# Designing a minibinder against UreE

The target is urease accessory protein UreE from Oceanobacillus.

Target sequence: MIIERVITNIEQMSQEEIERRHKEKVYLESDDLMKRIQRVTTDHGKELGIRLKETRDLVAGDVLFMDENNMIIVDVLMDDLLIISPKSITEMGIIAHQLGNRHLPAQFEGNDMLVQYDYLVAELLDELQIPYRREDRKVKQGFRHIGHSHD

Starting binder: LLKFKNKEGLKERAKERFLDFLEEYKEENPNFYIAPYREKNILKAFEDLASAIEVGITEEELKYYLREFRSLIEDKEFRKSFFKMLFEFLKENQ

All structures and binding effects here are inferred by computation, not observed.

## Mutant 1

Problem: The binder's loop residue Tyr33 has no steady target contact. Is Y33V predicted to mature affinity?

Solution: No, predicted affinity stays about flat. Val33 makes no lasting contact either, which probably explains the tolerance. The starting binder remains the current lead.

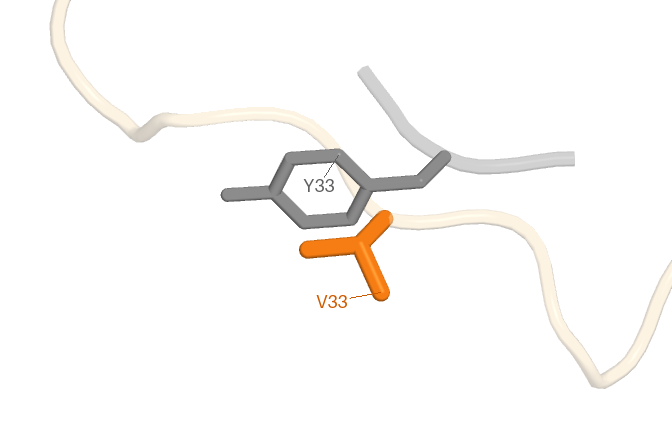
Y33V, with no target residue near enough to draw; close-ups show old side chains in gray, new ones in orange and target residues in blue. Each close-up shows one of several predicted models, with close polar atoms joined by dashes; the text goes by what most predictions agree on, which may be fewer bonds.

## Mutant 2

Problem: Tyr65, in the binder's third helix, grazes the target's Ile37. Does Y65H hurt predicted binding?

Solution: Yes, it hurts. His65 loses that touch, and its smaller, more polar ring may suit a hydrophobic neighbor less well. Tyr65 stays.

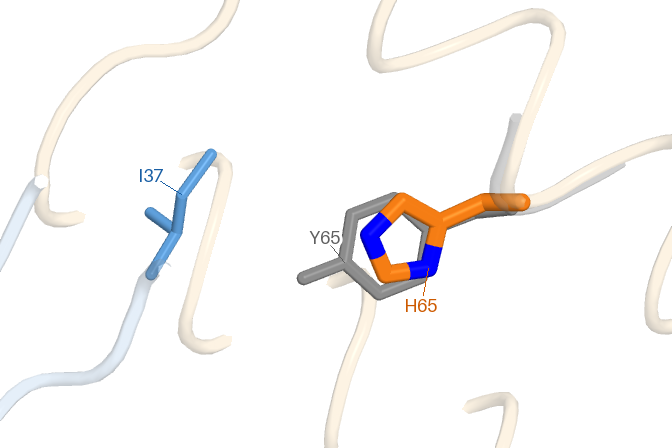
Y65H beside target Ile37.

## Mutant 3

Problem: The binder's Glu61, also in helix 3, rests against target Ile37 and forms a salt bridge with target Arg51. Does E61F make modelled binding tighter or looser?

Solution: Far looser, with no reliable placement on the target. Phenylalanine cannot pair with arginine's charge and adds bulk, either of which could be responsible. Glu61 stays.

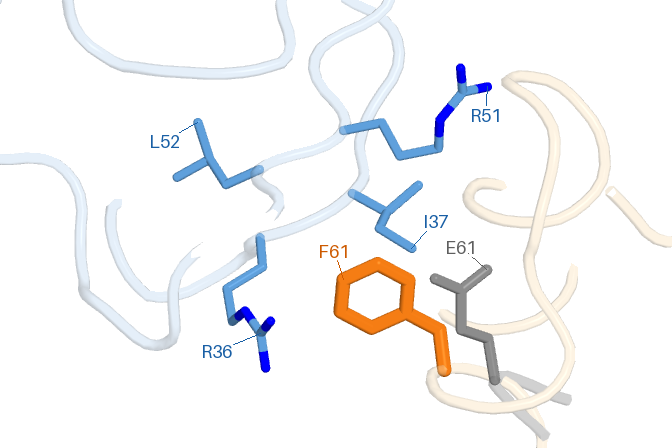
E61F with target Arg36, Ile37, Arg51 and Leu52.

## Mutant 4

Problem: Ala52, in the binder's second helix, sits against target Ile37. Can A52V out-bind the current lead in the prediction?

Solution: No, it falls far short, and its docking is uncertain. Alanine's methyl group probably fills the available space, leaving no room for branched valine. Ala52 stays.

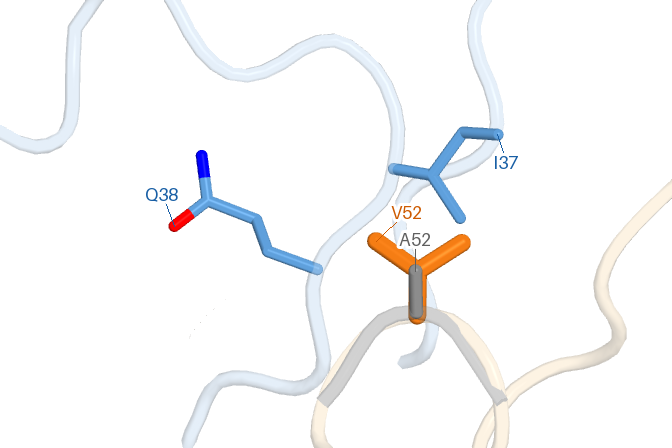
A52V, overlaid on the earlier pose, with target Ile37 and Gln38.

## Mutant 5

Problem: Asp20, in the binder's first helix, does not engage the target. Would D20E be expected to mature affinity?

Solution: No, predicted affinity is essentially unchanged. Glu20 keeps the charge and likewise finds no partner. The current lead stands.

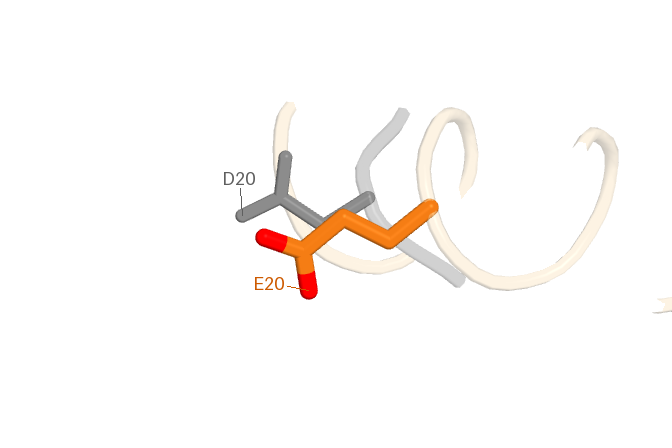
D20E, with no target residue close enough to draw.

## Mutant 6

Problem: In the binder, Val55 of helix 2 nestles against target Ile37, Gln38, Arg39 and Gly49, while Ala50 has no steady contact. In helix 3, Glu68 packs and hydrogen-bonds with target His148, which Ser71 brushes. Do A50G, V55E, E68R and S71N hurt predicted binding?

Solution: Yes, badly, and no convincing complex emerges. Burying a charge at position 55 is a plausible cause, but glycine can also weaken a helix, and Arg68 reverses a charge. None is tested alone, and none is kept.

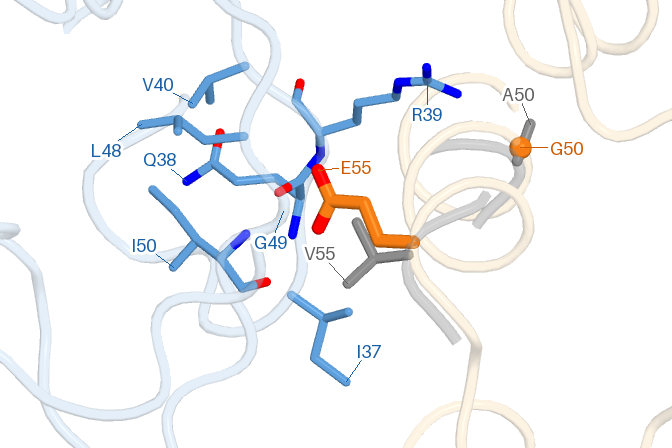
V55E and A50G, overlaid on the earlier pose, with target residues including Ile37, Gln38, Arg39 and Gly49.

## Mutant 7

Problem: The binder's Asn41, in helix 2, skims target His145. Among its loop residues, Ile57 leans on target Ile37, while Asn31 and Glu74 lack steady contacts. With N31G, N41R, I57V and E74D, is modelled binding tighter or looser?

Solution: Tighter. Arg41 still only skims His145, Val57 touches Ile37 more lightly, and Gly31 and Asp74 remain unengaged. These contacts do not explain the gain. All four substitutions enter the current lead.

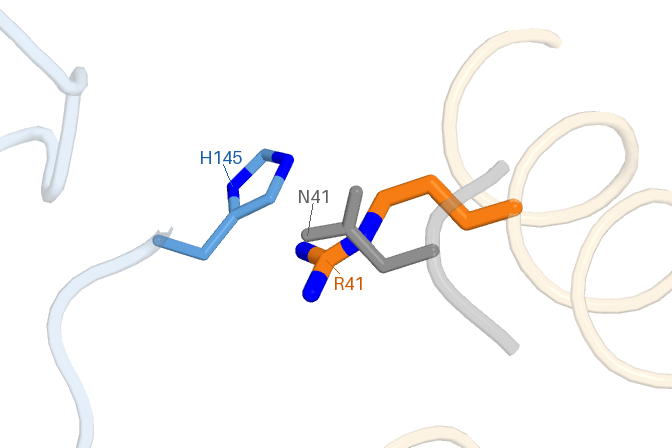
N41R beside target His145.

## Mutant 8

Problem: The binder's Leu1 grazes target Arg51, and Glu54 in helix 2 packs and pairs charges with target Arg39. Glu61 now bridges target Arg36 and Arg51 while touching Ile37. Can L1W, E54W and E61I together out-bind the current lead computationally?

Solution: No, they fall far short. Trp1, Trp54 and Ile61 pack against Arg51, Arg39 and Ile37 respectively, and binder Glu8 picks up a salt bridge to Arg39. The salt bridges from positions 54 and 61 vanish, however. Mutant 3 makes losing Glu61 the chief suspect. The set is dropped.

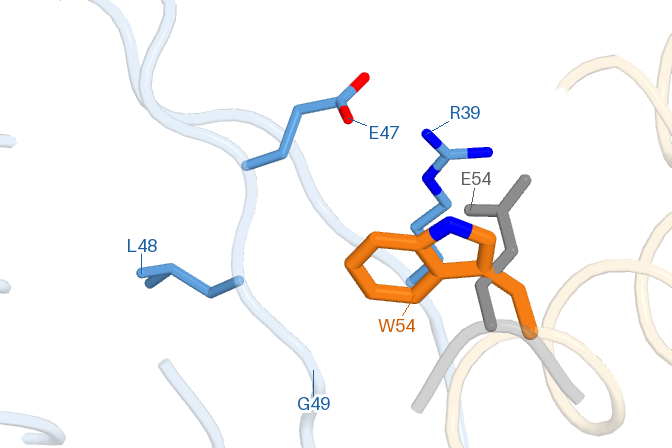
E54W with target Arg39, Glu47, Leu48 and Gly49.

## Mutant 9

Problem: The binder's Arg41 brushes target His145, while Glu54 and Glu61 pair with the target's arginines. Are R41N, E54I and E61L predicted to mature affinity?

Solution: No, predicted affinity erodes sharply, and the binder finds no dependable position. Leucine cannot replace Glu61's charge, a likely but unisolated cause. The current lead stands.

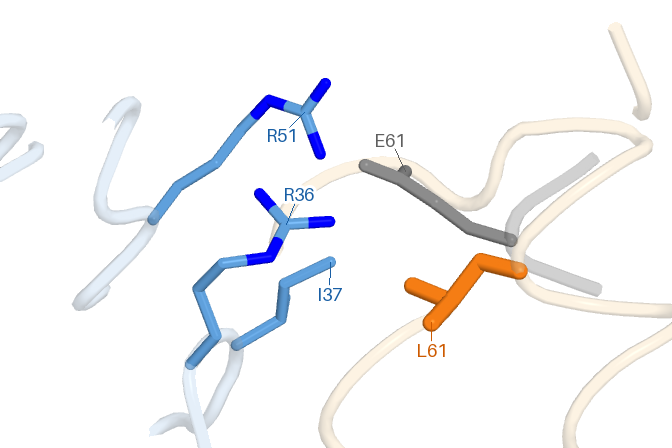
E61L, overlaid on the earlier pose, with target Arg36, Ile37 and Arg51.

## Mutant 10

Problem: In helix 2, binder Ser51 hydrogen-bonds to target Arg39's backbone, Val55 fills its patch beside target Ile37, and Tyr37 currently lacks a steady partner. Binder Val57 grazes Ile37. Do Y37F, S51E, V55F and V57I hurt predicted binding?

Solution: Yes, severely. Phe37 reaches target Leu104, Glu51 trades the backbone bond for a salt bridge to target Lys35, Phe55 loses target Gln38, and Ile57 brushes target Arg51. Contacts appear at target His103 and Arg144, but the Glu54–Arg39 and Glu61–Arg36 bridges break. Larger side chains at 51 and 55 may displace the helix. Nothing is kept.

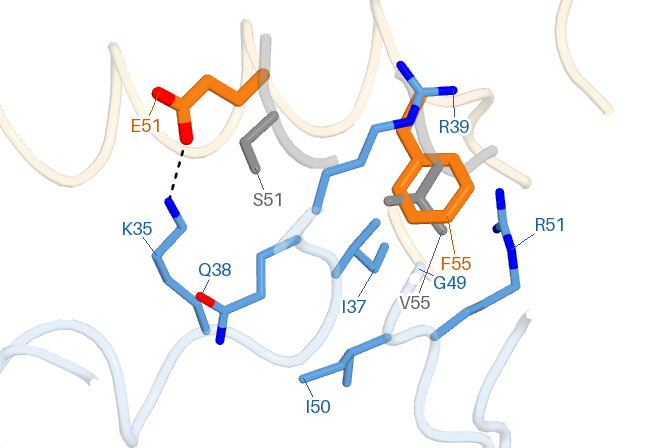
V55F and S51E with target residues including Lys35, Ile37, Gln38 and Arg39.

## Mutant 11

Problem: Binder Asp48, in helix 2, packs and forms a salt bridge with target Lys35, but lies near the like-charged target Asp32. Glu54 and Glu61 hold the target's arginines. Do D48N, E54Y and E61T tighten or loosen modelled binding?

Solution: They loosen it greatly, leaving the pose unresolved. Any relief from repulsion is probably outweighed by lost charge pairs, although blame cannot be apportioned. The current lead stands.

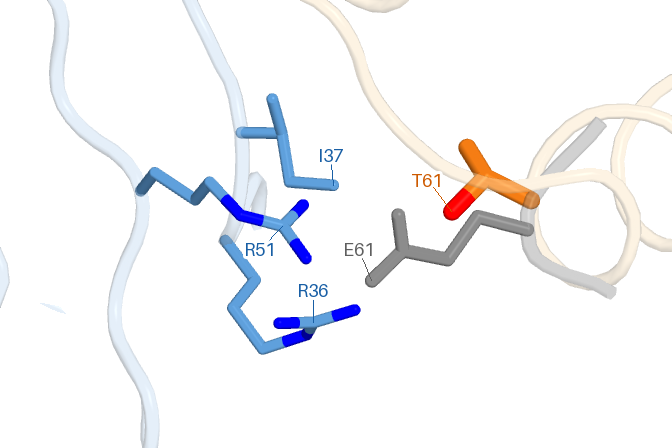
E61T, overlaid on the earlier pose, with target Arg36, Ile37 and Arg51.

## Mutant 12

Problem: The binder's loop residue Lys7 and helix 3 residues Tyr64 and Phe69 have no steady target contacts. Is a mutant with K7P, Y64E and F69I expected to out-bind the current lead?

Solution: Yes, it is predicted to. The new residues make no steady contacts either, but binder Pro36 now meets target Leu120, and binder Tyr65 hydrogen-bonds to target Ile37's backbone. The benefit may be indirect, through the binder's shape or seating. All three are carried forward.

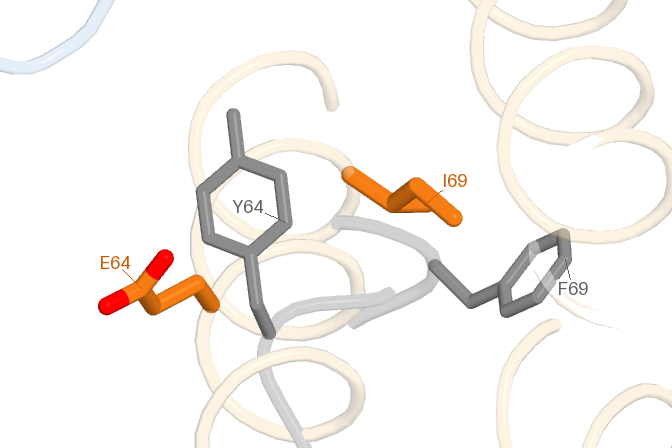
Y64E and F69I, with no target residue close enough to draw.

## Mutant 13

Problem: Binder Tyr37 now lies against target Arg102 and Leu104, Val57 skims target Ile37 and Arg51, and Glu68 has no steady partner. Would Y37Q, V57Q and E68D be expected to mature affinity?

Solution: No, predicted affinity drops steeply, with no trustworthy pose. Polar glutamines may be poor replacements for an aromatic ring and a hydrophobic branch. All three are discarded.

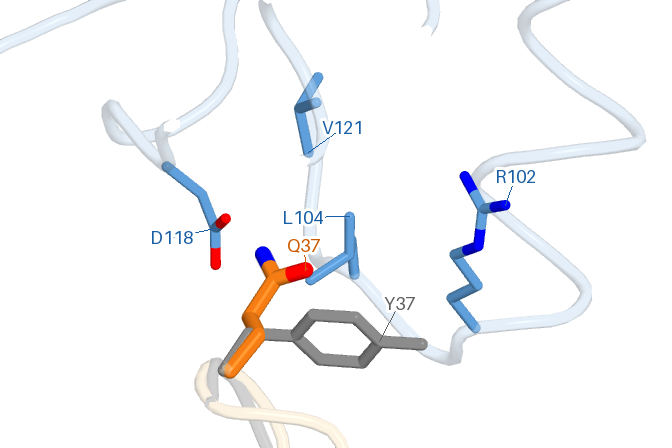
Y37Q, overlaid on the earlier pose, with target Arg102, Leu104, Asp118 and Val121.

## Mutant 14

Problem: Binder Leu1 grazes target Arg51. In helix 2, Arg38 packs against target His103, while Arg41 now packs and hydrogen-bonds with both His103 (through its backbone) and His145. Do L1A, R38V and R41K hurt predicted binding?

Solution: Yes, heavily. Ala1 and Val38 lose contact, and Lys41 merely brushes His103. The binder's Pro36 and Tyr37 release target Leu120 and Arg102. Lysine preserves the charge, so arginine's broad, hydrogen-bonding tip may matter, though the other substitutions confound this. None is kept.

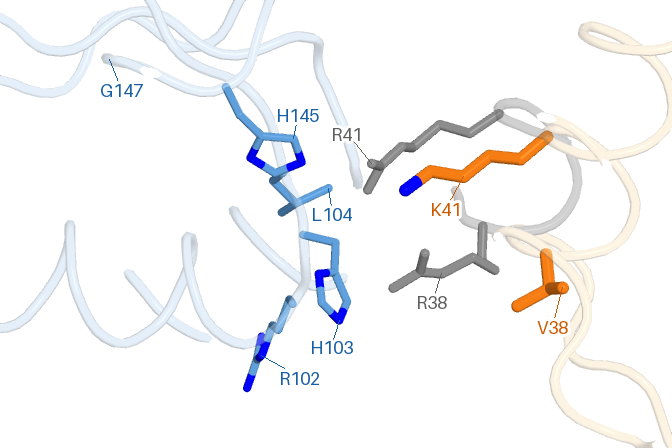
R41K and R38V with target residues including His103 and His145.

## Mutant 15

Problem: Binder Glu12, in helix 1, has no steady contact, Arg38 meets target His103, and Val55 covers target Ile37, Gln38, Arg39 and Gly49. With E12L, R38A and V55L, is modelled binding tighter or looser?

Solution: Much looser. Leu12 and Ala38 are unengaged, while Leu55 keeps valine's partners. Despite new contacts with target Arg36, His103 and Pro105, binder Ser51 loses its backbone bond, and packing on target Arg102 and Leu120 disappears. Leucine may nudge the helix outward, or Arg38 may be missed. The current lead stands.

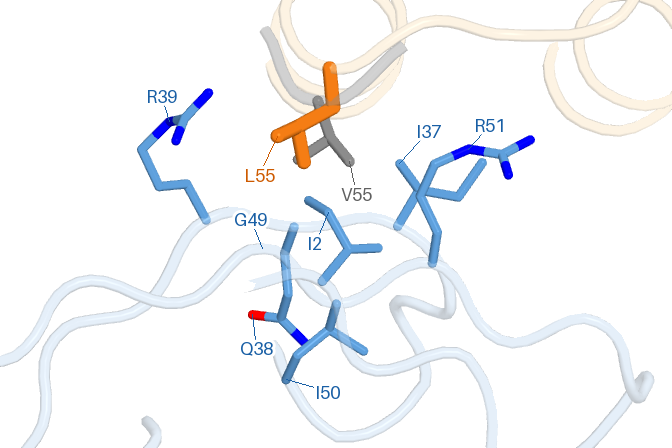
V55L with target residues including Ile37, Gln38, Arg39 and Gly49.

## Mutant 16

Problem: Binder Glu54 packs against target Arg39 and forms a salt bridge with it. Can E54A out-bind the current lead in the prediction?

Solution: Yes, it can, and it is kept. Ala54 still packs against Arg39 without the bridge, while binder Pro36 and Tyr37 lose their contacts with target Leu120, Arg102 and Leu104. Contacts alone do not explain the gain. Perhaps small, helix-favoring alanine offsets an exposed charge pair of little value. This also strengthens the case against losing Glu61 in mutants 8, 9 and 11.

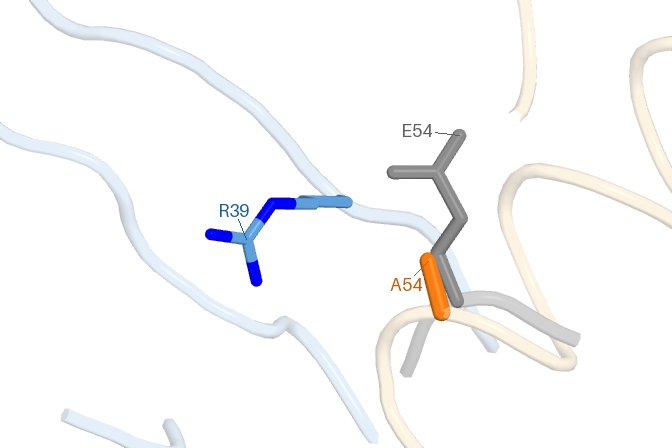
E54A beside target Arg39.

## The resulting design

Mutant 16 is the best overall, carrying K7P, N31G, N41R, E54A, I57V, Y64E, F69I and E74D. It is predicted to bind far better than the starting binder, with a confidently modelled interface.

Final sequence: LLKFKNPEGLKERAKERFLDFLEEYKEENPGFYIAPYREKRILKAFEDLASAIAVGVTEEELKEYLREIRSLIDDKEFRKSFFKMLFEFLKENQ

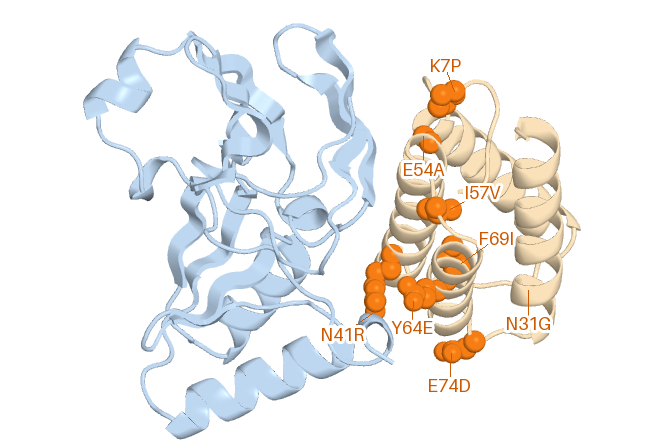
The final complex, with the target pale blue, the binder pale orange and side chains that differ from the start as orange spheres.

## What this target wants

The predictions favor a close fit over the target strand running from Ile37 to Arg39. On the binder, this means small Ala52, compact hydrophobic Val55, and Ser51 bonding to the target's backbone. Position 54 does better with alanine than glutamate.

Around that core, the favored binder has Glu61 pairing with target Arg36 and Arg51, Gly56's backbone bonding to Arg51, and Asp48 and Lys44 pairing with target Lys35 and Asp32. Binder Tyr37 and Arg41 meet target His103 and His145, and position 65 prefers tyrosine to histidine.

The predictions most clearly disfavor enlarging Ala52 or replacing Glu61 with an uncharged residue. Evidence from combined substitutions also cautions against bulk or charge at 51 and 55, and against replacing Arg38 or Arg41.